# Reshaping a nanobody against an archaeal HAD-IA family hydrolase

A tryptophan stands out at this site on an archaeal HAD-IA family hydrolase, offering a broad ring to pack against and a nitrogen that donates hydrogen bonds. All structures and binding effects here come from computation rather than measurement.

Target: MSTISTAREKPMSIHTLEQWPRRPEARRISGTDSHSTAAPNIETMTEARYDGLLLDHDGVIVTLCSQQVLRAATTDAFVDAGVSNPTPDDVDTIMIRVRDDDLCAVADRYRVDPDQLWQYREQRTEQALRRETRAGRKAPYEDVACLEHVEVPTGIVSNNQARIVEFVLQAHGLQEYVETIRAREPTRESLREKKPEPRYLEAAAADLDCSNPLYVGDSESDVVAGQRAGFDTVLLRREHNATRKLEVEPTVEVESLQAVLELL

Starting nanobody: QLQLQESGPGLVKPSETLSLTCTVSGGSVIRRGSEVGWIRQPPGKGLEWIGHIDHRGSTKYNPSLENRVTISVDTSKNQFSLKLSSVTAADTAVYYCARVKVHLPNGLHRGQGTLVTVSS

Modelled complex:
Amino acid sequence: MSTISTAREKPMSIHTLEQWPRRPEARRISGTDSHSTAAPNIETMTEARYDGLLLDHDGVIVTLCSQQVLRAATTDAFVDAGVSNPTPDDVDTIMIRVRDDDLCAVADRYRVDPDQLWQYREQRTEQALRRETRAGRKAPYEDVACLEHVEVPTGIVSNNQARIVEFVLQAHGLQEYVETIRAREPTRESLREKKPEPRYLEAAAADLDCSNPLYVGDSESDVVAGQRAGFDTVLLRREHNATRKLEVEPTVEVESLQAVLELL
Amino acid sequence: QLQLQESGPGLVKPSETLSLTCTVSGGSVIRRGSEVGWIRQPPGKGLEWIGHIDHRGSTKYNPSLENRVTISVDTSKNQFSLKLSSVTAADTAVYYCARVKVHLPNGLHRGQGTLVTVSS
Repeated sequence: MSTISTAREKPMSIHTLEQWPRRPEARRISGTDSHSTAAPNIETMTEARYDGLLLDHDGVIVTLCSQQVLRAATTDAFVDAGVSNPTPDDVDTIMIRVRDDDLCAVADRYRVDPDQLWQYREQRTEQALRRETRAGRKAPYEDVACLEHVEVPTGIVSNNQARIVEFVLQAHGLQEYVETIRAREPTRESLREKKPEPRYLEAAAADLDCSNPLYVGDSESDVVAGQRAGFDTVLLRREHNATRKLEVEPTVEVESLQAVLELL
Repeated sequence: QLQLQESGPGLVKPSETLSLTCTVSGGSVIRRGSEVGWIRQPPGKGLEWIGHIDHRGSTKYNPSLENRVTISVDTSKNQFSLKLSSVTAADTAVYYCARVKVHLPNGLHRGQGTLVTVSS
């Protein structure tokens, strides 16, 4: 029985990965082998300004999905829940920047279960974004190619659903450039955990065992989350946010991922 | 492009030490969020995890092998190695070196594998 057909880039099966004991988490209580000489001074990144790179997904790595697509998916979720005529305002309320209390109020208005409505919304949005990705409309920016030259550990932090981020990165061959993804589970609890809360950034930094990452985002919630986490934060200007004024000050603004590389 | 390549003797006499080296190219042998190590597949059997070492040098070994196994890293050559002492015919297997991105569901990269036969 031969495994010669597997390239080093091919995903290994889940069963083989399960045999490799995963760290339960960066709980390094006992630390490295204190008396071993196997790994003296293996960390030489103290001369670098940043010891990790964290990146937003949508609007930084891949293009934004149109609001028309998202609105249609959200309307379909209302229909799934038995609501045939949701108002445009109620659709918009659970389409973007969703708060759990607003979801509950909308669900109460139509006398539907908020857990069920949210489940349908997450399912419909996932389906729509998979289609947009396969169609090439949710695609990498041209400068994403520079990620192959990043020499620090890299992670993704996103308010999108983790399953969507994973699918999009894999569809474009980009998952090889990242070591962790911290994004939302399709649950109501995740609505309280997402950016601008710092939790996903802190978790991603812990996954990478880094203390001074550079964070790159395209929105005000990114800058606020980075500040709350204590990380220097780059605002990346793309076409969609080129003239947008923020109420908070990023550490620096750039117009490309190449410029981000110069900061590392 | 990250690549892993095993090297070492394909034939080892019983009671001697099996010694393999994995050369990493296209990336660093040491990287936060990743672990490097060894797995093997005896003839007609499934894959067996041997052990790994993380970016801080902390090792973990399969309990059935831990008395005989050592994994180490040479950052100057961008290599890591396996030593398995006191081998018997039961240690005949295809040996693979591997690197795992521990926080990704499909984060394993491995080499092509090298057959090591233990025979007098």

Numbering is sequential along each chain, not an antibody scheme. The binder's Glu35, Ile39, Trp49, His52, Ala98 and Val100 surround that tryptophan, Trp20, while its CDR3 loop reaches target residues Val178 to Ile181. Each round mutates the reference, the best binder so far.

## Round 1

Changing valine 102 to leucine, histidine 103 to aspartate and leucine 104 to glutamine is predicted to be harmful. No reliable pose emerges. Aspartate may repel the target's Asp207, which histidine touched, and glutamine may be too polar for leucine's place against target Ile181.

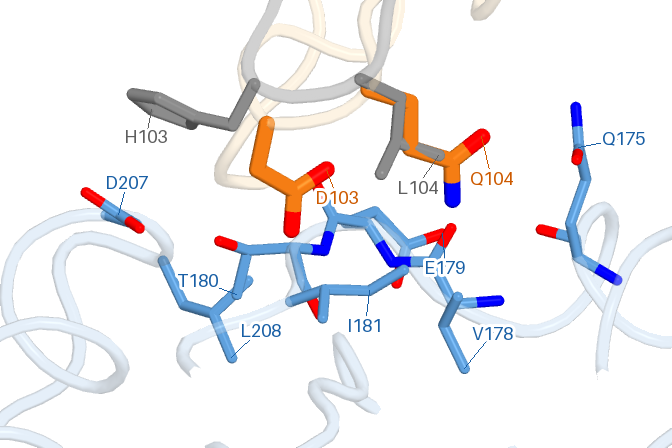
Leucine 104 to glutamine and histidine 103 to aspartate, overlaid on the reference pose, with old side chains gray, new ones orange and target residues, including Ile181 and Asp207, blue. These views use one predicted model apiece and draw its polar contacts as dashes; the text goes by what most predictions agree on, which may be fewer bonds.

## Round 2

With serine 34 to lysine and leucine 108 to tyrosine, the nanobody is predicted to bind worse. Its placement is uncertain, but tyrosine may fit poorly where leucine met the target's hydrophobic Met12 and Leu17.

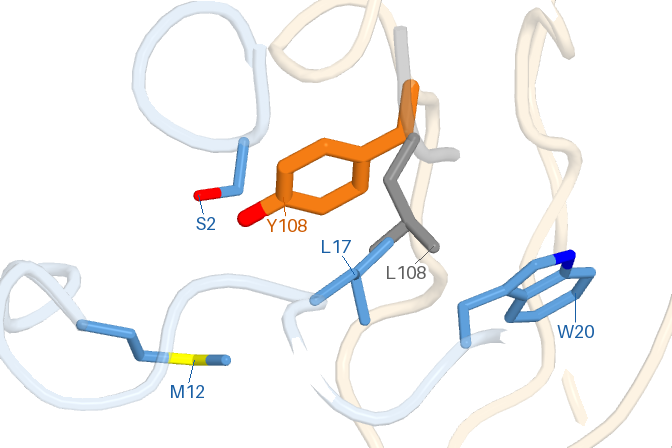
Leucine 108 to tyrosine, near target Met12 and Leu17.

## Round 3

Arginine 31 to lysine and histidine 103 to phenylalanine are together predicted to be helpful, giving a new reference. In a shifted pose, Lys31 keeps the salt bridge to target Glu179. Phe103 still rests on target Thr180 and Asp207 and adds Arg27. Each position loses a hydrogen bond to the target's backbone, so better packing may be compensating.

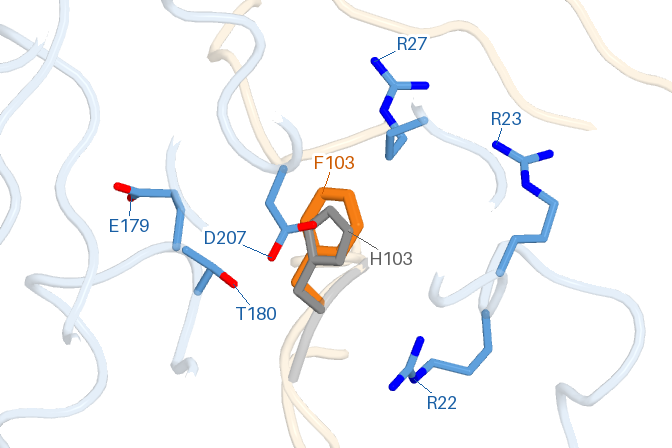
Histidine 103 to phenylalanine, near target Arg27, Thr180 and Asp207.

## Round 4

Combining valine 102 to glutamate, proline 105 to glutamate and asparagine 106 to serine is predicted to be very harmful. There is no dependable pose to explain why. Replacing the rigid proline, which lay against target Glu166, could loosen the loop and bring like charges together.

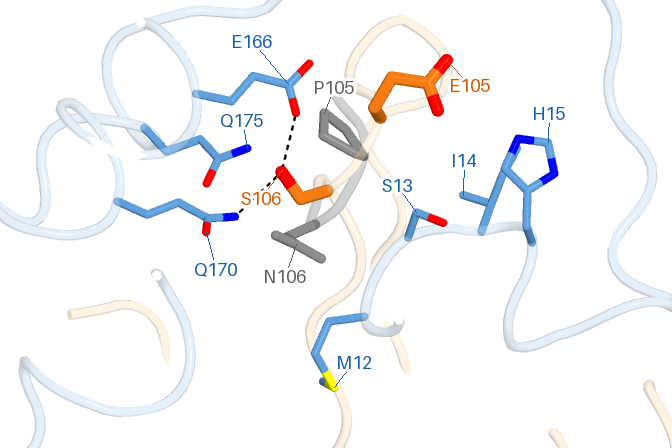
Proline 105 to glutamate and asparagine 106 to serine, with target Glu166 and Gln170.

## Round 5

A variant carrying alanine 98 to methionine, valine 100 to arginine and leucine 104 to lysine is predicted to bind far worse. It cannot be placed confidently. Longer side chains at 98 and 100 may crowd target Trp20, and lysine would put a charge where leucine packed along target Val178 to Ile181.

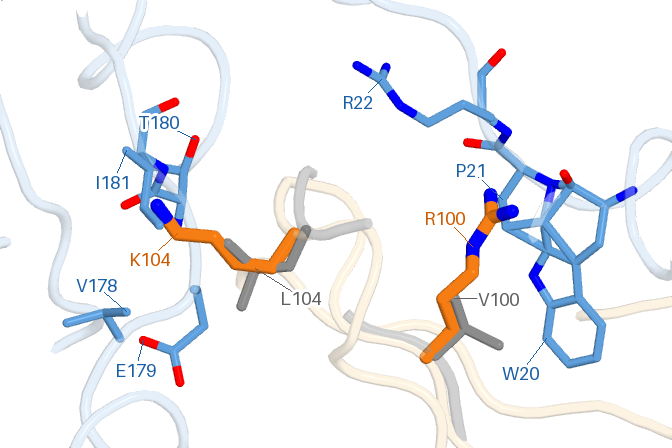
Leucine 104 to lysine and valine 100 to arginine, overlaid on the reference pose near target Trp20 and Ile181.

## Round 6

Glycine 33 to phenylalanine, proline 105 to glutamate and asparagine 106 to serine are jointly predicted to be helpful, and all enter the reference. The pose shifts. Where glycine made little contact, Phe33 packs against target Pro153, Glu179 and Leu208, a largely nonpolar surface suited to a ring. Asparagine only grazed target Gln170, whereas Ser106 hydrogen-bonds to target Glu166 through both backbone and side chain. Glu105 also bonds to that glutamate through its backbone, despite their like charges.

The mutations at 105 and 106 also appeared in round 4, so the accompanying mutations evidently matter.

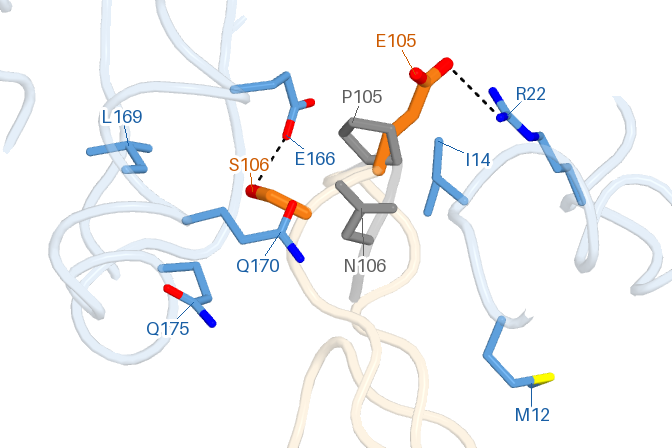
Proline 105 to glutamate and asparagine 106 to serine, with target Ile14, Glu166 and Gln170.

## Round 7

Predicted binding is far worse after phenylalanine 33 to glycine, leucine 104 to isoleucine and serine 106 to asparagine. The pose moves, but Ile104 retains leucine's packing partners. The two reversions are likelier causes, since they remove the ring's packing and serine's hydrogen bonds to target Glu166.

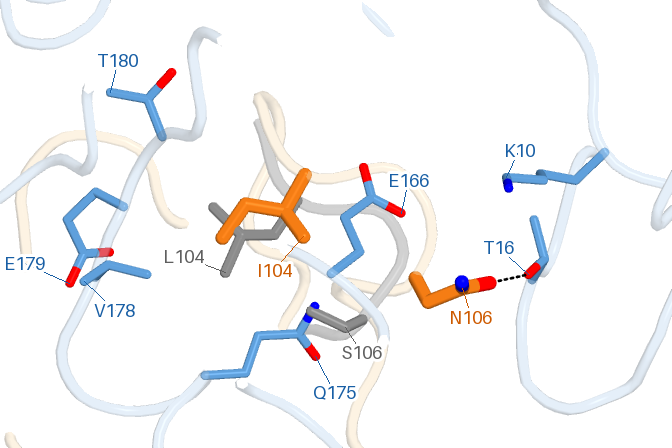
Leucine 104 to isoleucine and serine 106 to asparagine, near target Glu166 and Val178.

## Round 8

Pairing leucine 104 to isoleucine with serine 106 to lysine is predicted to be very harmful. No trustworthy pose results. Although lysine complements the charge of target Glu166, it probably cannot reproduce serine's short-range hydrogen bonds.

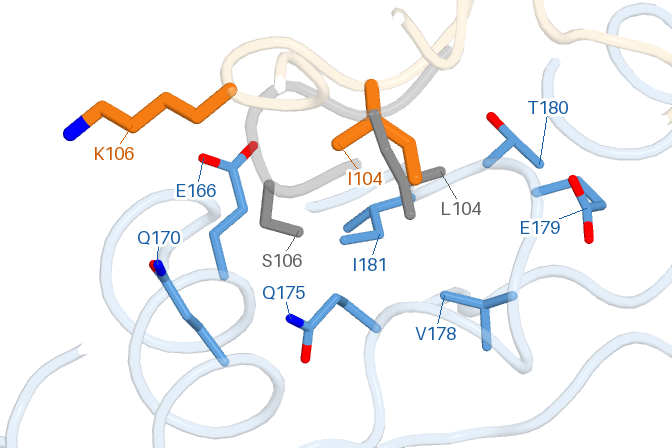
Leucine 104 to isoleucine and serine 106 to lysine, near target Glu166 and Val178.

## Round 9

With valine 36 to lysine, valine 100 to lysine and leucine 104 to isoleucine, the design is predicted to bind better and becomes the reference. Lys36 makes no lasting contact. Lys100 keeps valine's contact with target Trp20 and reaches Ile14, plausibly using its long hydrocarbon stem. Ile104 keeps the same partners.

As the pose shifts, the binder's Ser106 gains a hydrogen bond to target Gln175 and its Leu108 meets Trp20, so the benefit may be partly indirect.

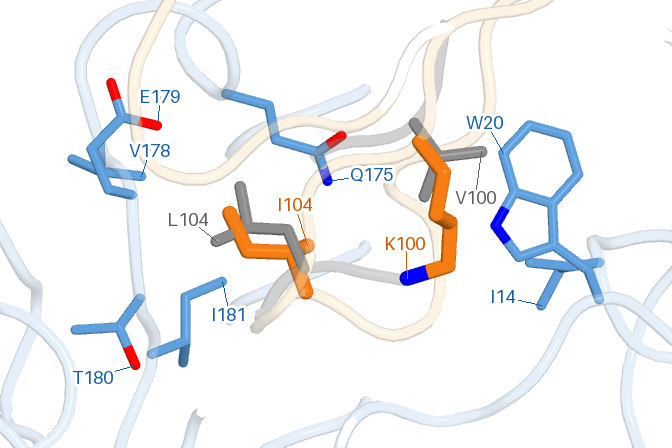
Leucine 104 to isoleucine and valine 100 to lysine, with target Ile14, Trp20 and Ile181.

## Round 10

Arginine 56 to lysine, glycine 57 to arginine and valine 102 to glutamate are predicted to be helpful as a set, and the reference takes all three. Positions 56 and 57 have no stable target contact before or after. Glu102 preserves valine's packing against target Arg23 and adds a salt bridge to it, the most plausible source of the gain. Its presence in round 4 suggests that it needs the right surroundings.

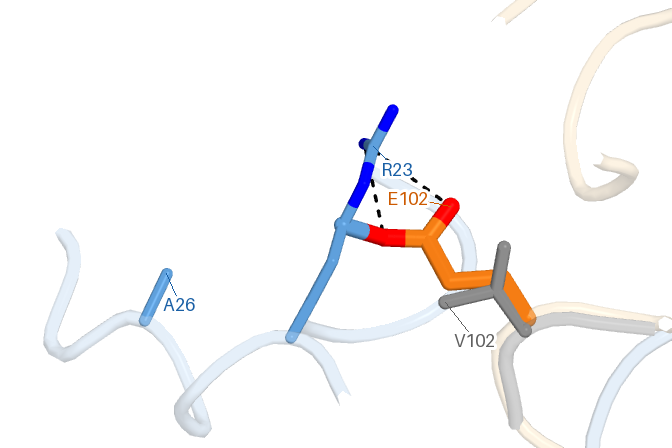
Valine 102 to glutamate, beside target Arg23 and Ala26.

## Round 11

Mutating phenylalanine 33 to serine, phenylalanine 103 to tryptophan and serine 106 to tyrosine is predicted to be very harmful. The pose is unresolved. Serine probably gives up the packing against target Pro153 and Leu208, while the larger rings may crowd target Thr180 and Glu166.

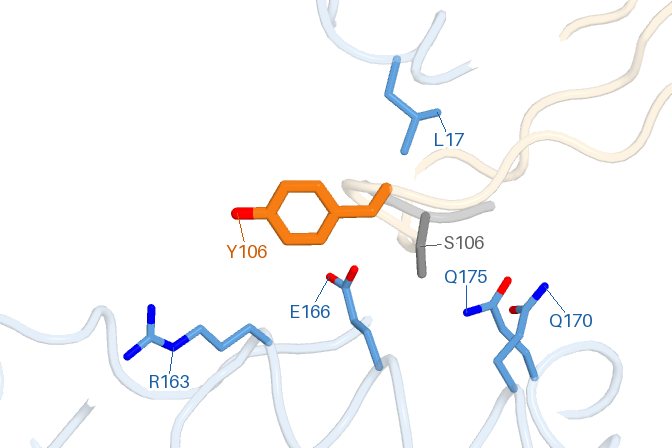
Serine 106 to tyrosine, overlaid on the reference pose near target Glu166 and Gln175.

## Round 12

The combination of phenylalanine 33 to lysine, glutamate 35 to tyrosine and aspartate 54 to glutamate is predicted to bind far worse. Lys33 gains a salt bridge to target Asp209 but leaves Pro153. Tyr35 touches target Pro21 instead of hydrogen-bonding to Trp20, and position 54 still lacks steady contact. In this shifted pose, the new charge pair apparently cannot repay the losses.

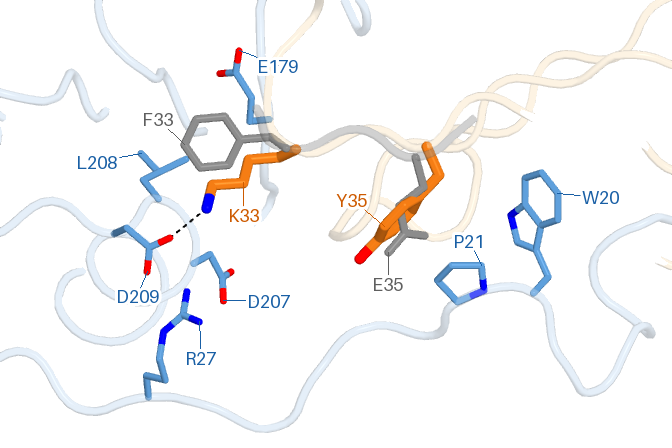
Phenylalanine 33 to lysine and glutamate 35 to tyrosine, with target Trp20, Pro21 and Asp209.

## Round 13

Lysine 31 to arginine, glutamate 105 to aspartate and serine 106 to asparagine are together predicted to be very harmful. Arg31 gains a salt bridge to target Glu179. However, Glu105 pairs with target Arg22 in the current reference, and the shorter aspartate loses that bridge while sitting near the target's negative Glu166. Asn106 still hydrogen-bonds to target Glu166 and Gln175, but in a different arrangement. Exact reach seems to matter here.

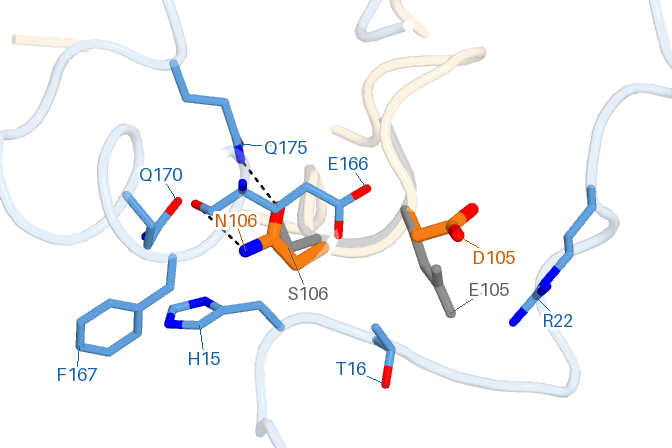
Serine 106 to asparagine and glutamate 105 to aspartate, near target Arg22, Glu166 and Gln175.

## Round 14

After phenylalanine 33 to isoleucine, alanine 98 to leucine and glycine 107 to asparagine, the nanobody is predicted to bind far worse. Ile33 loses target Pro153, although Leu98 adds target Met12 and Asn107 bonds to target Gln175. The pose shifts and the binder's His52 loses its hydrogen bond to target Trp20, perhaps because leucine crowds the ring.

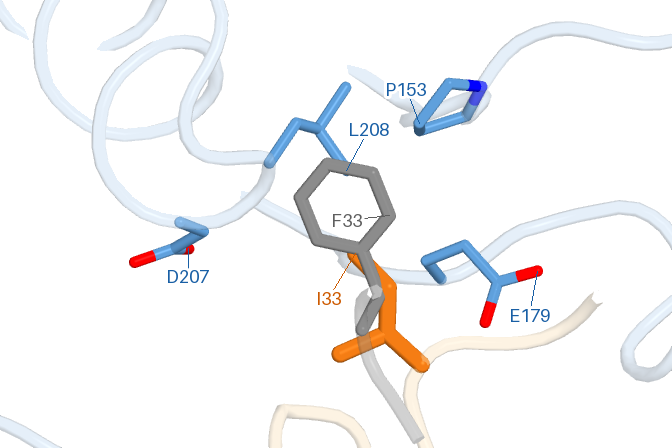
Phenylalanine 33 to isoleucine, near target Pro153, Glu179 and Leu208.

## Round 15

Introducing phenylalanine 33 to threonine, glutamate 35 to serine and leucine 108 to isoleucine is predicted to be very harmful. Thr33 hydrogen-bonds to target Glu179 but abandons Pro153 and Leu208. Ser35 loses the hydrogen bond to target Trp20, and Ile108 trades target Thr16 and Trp20 for Met12 and Leu17. A looser hold on the tryptophan probably contributes.

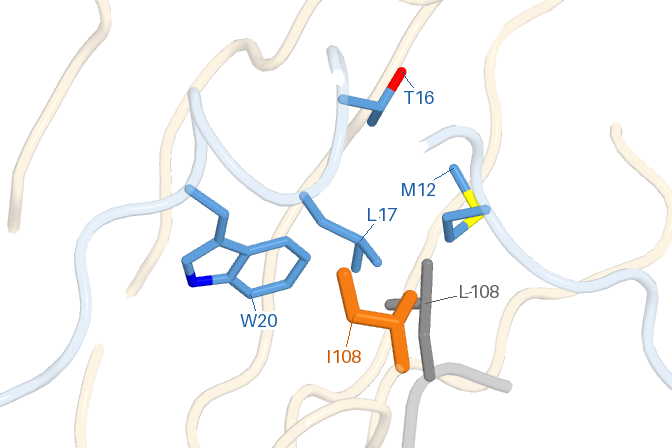
Leucine 108 to isoleucine, with target Met12, Thr16, Leu17 and Trp20.

## Round 16

Histidine 52 to valine, lysine 100 to tryptophan and leucine 108 to aspartate yield a design predicted to bind far worse. All three old side chains touched target Trp20, and in the shifted pose none of their replacements does. The binder's Glu35 and Ile39 also lose their interactions with it, suggesting that the whole pocket is disrupted.

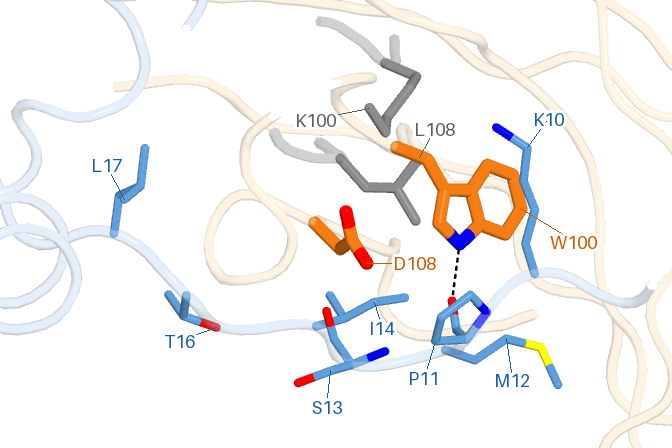
Leucine 108 to aspartate and lysine 100 to tryptophan, near target Pro11, Met12 and Ser13.

## The final design

The best design is the reference from round 10, which accumulates the mutations of rounds 3, 6, 9 and 10. It is predicted to bind far better than the start, with moderate confidence in the modelled interface.

Final nanobody: QLQLQESGPGLVKPSETLSLTCTVSGGSVIKRFSEKGWIRQPPGKGLEWIGHIDHKRSTKYNPSLENRVTISVDTSKNQFSLKLSSVTAADTAVYYCARKKEFIESGLHRGQGTLVTVSS

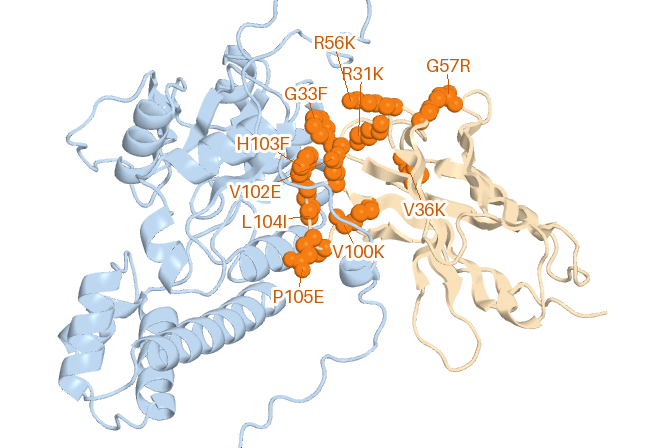
The final complex, with the target pale blue, the binder pale orange and side chains that differ from the start as orange spheres.

## What this target wants

Mutations always came in groups, so individual preferences are inferences. The predictions favor enclosing target Trp20, with hydrogen bonds from the binder's Glu35 and His52 and packing from its Ile39, Trp49, small Ala98, Lys100 and Leu108.

They also favor phenylalanine at binder position 33 against target Pro153 and Leu208, another at 103 against target Thr180 and Asp207, and isoleucine or leucine at 104 along target Val178 to Ile181. A small hydrogen-bonding serine at binder position 106 suits target Glu166 and Gln175. Around these contacts, the binder's Arg99, Lys101, Glu102 and Glu105 pair with the target's Glu176, Glu179, Arg23 and Arg22, respectively.

The predictions disfavor removing the binder's ring at 33, enlarging 106, making 104 polar or stripping contacts from target Trp20, even when a new salt bridge appears elsewhere.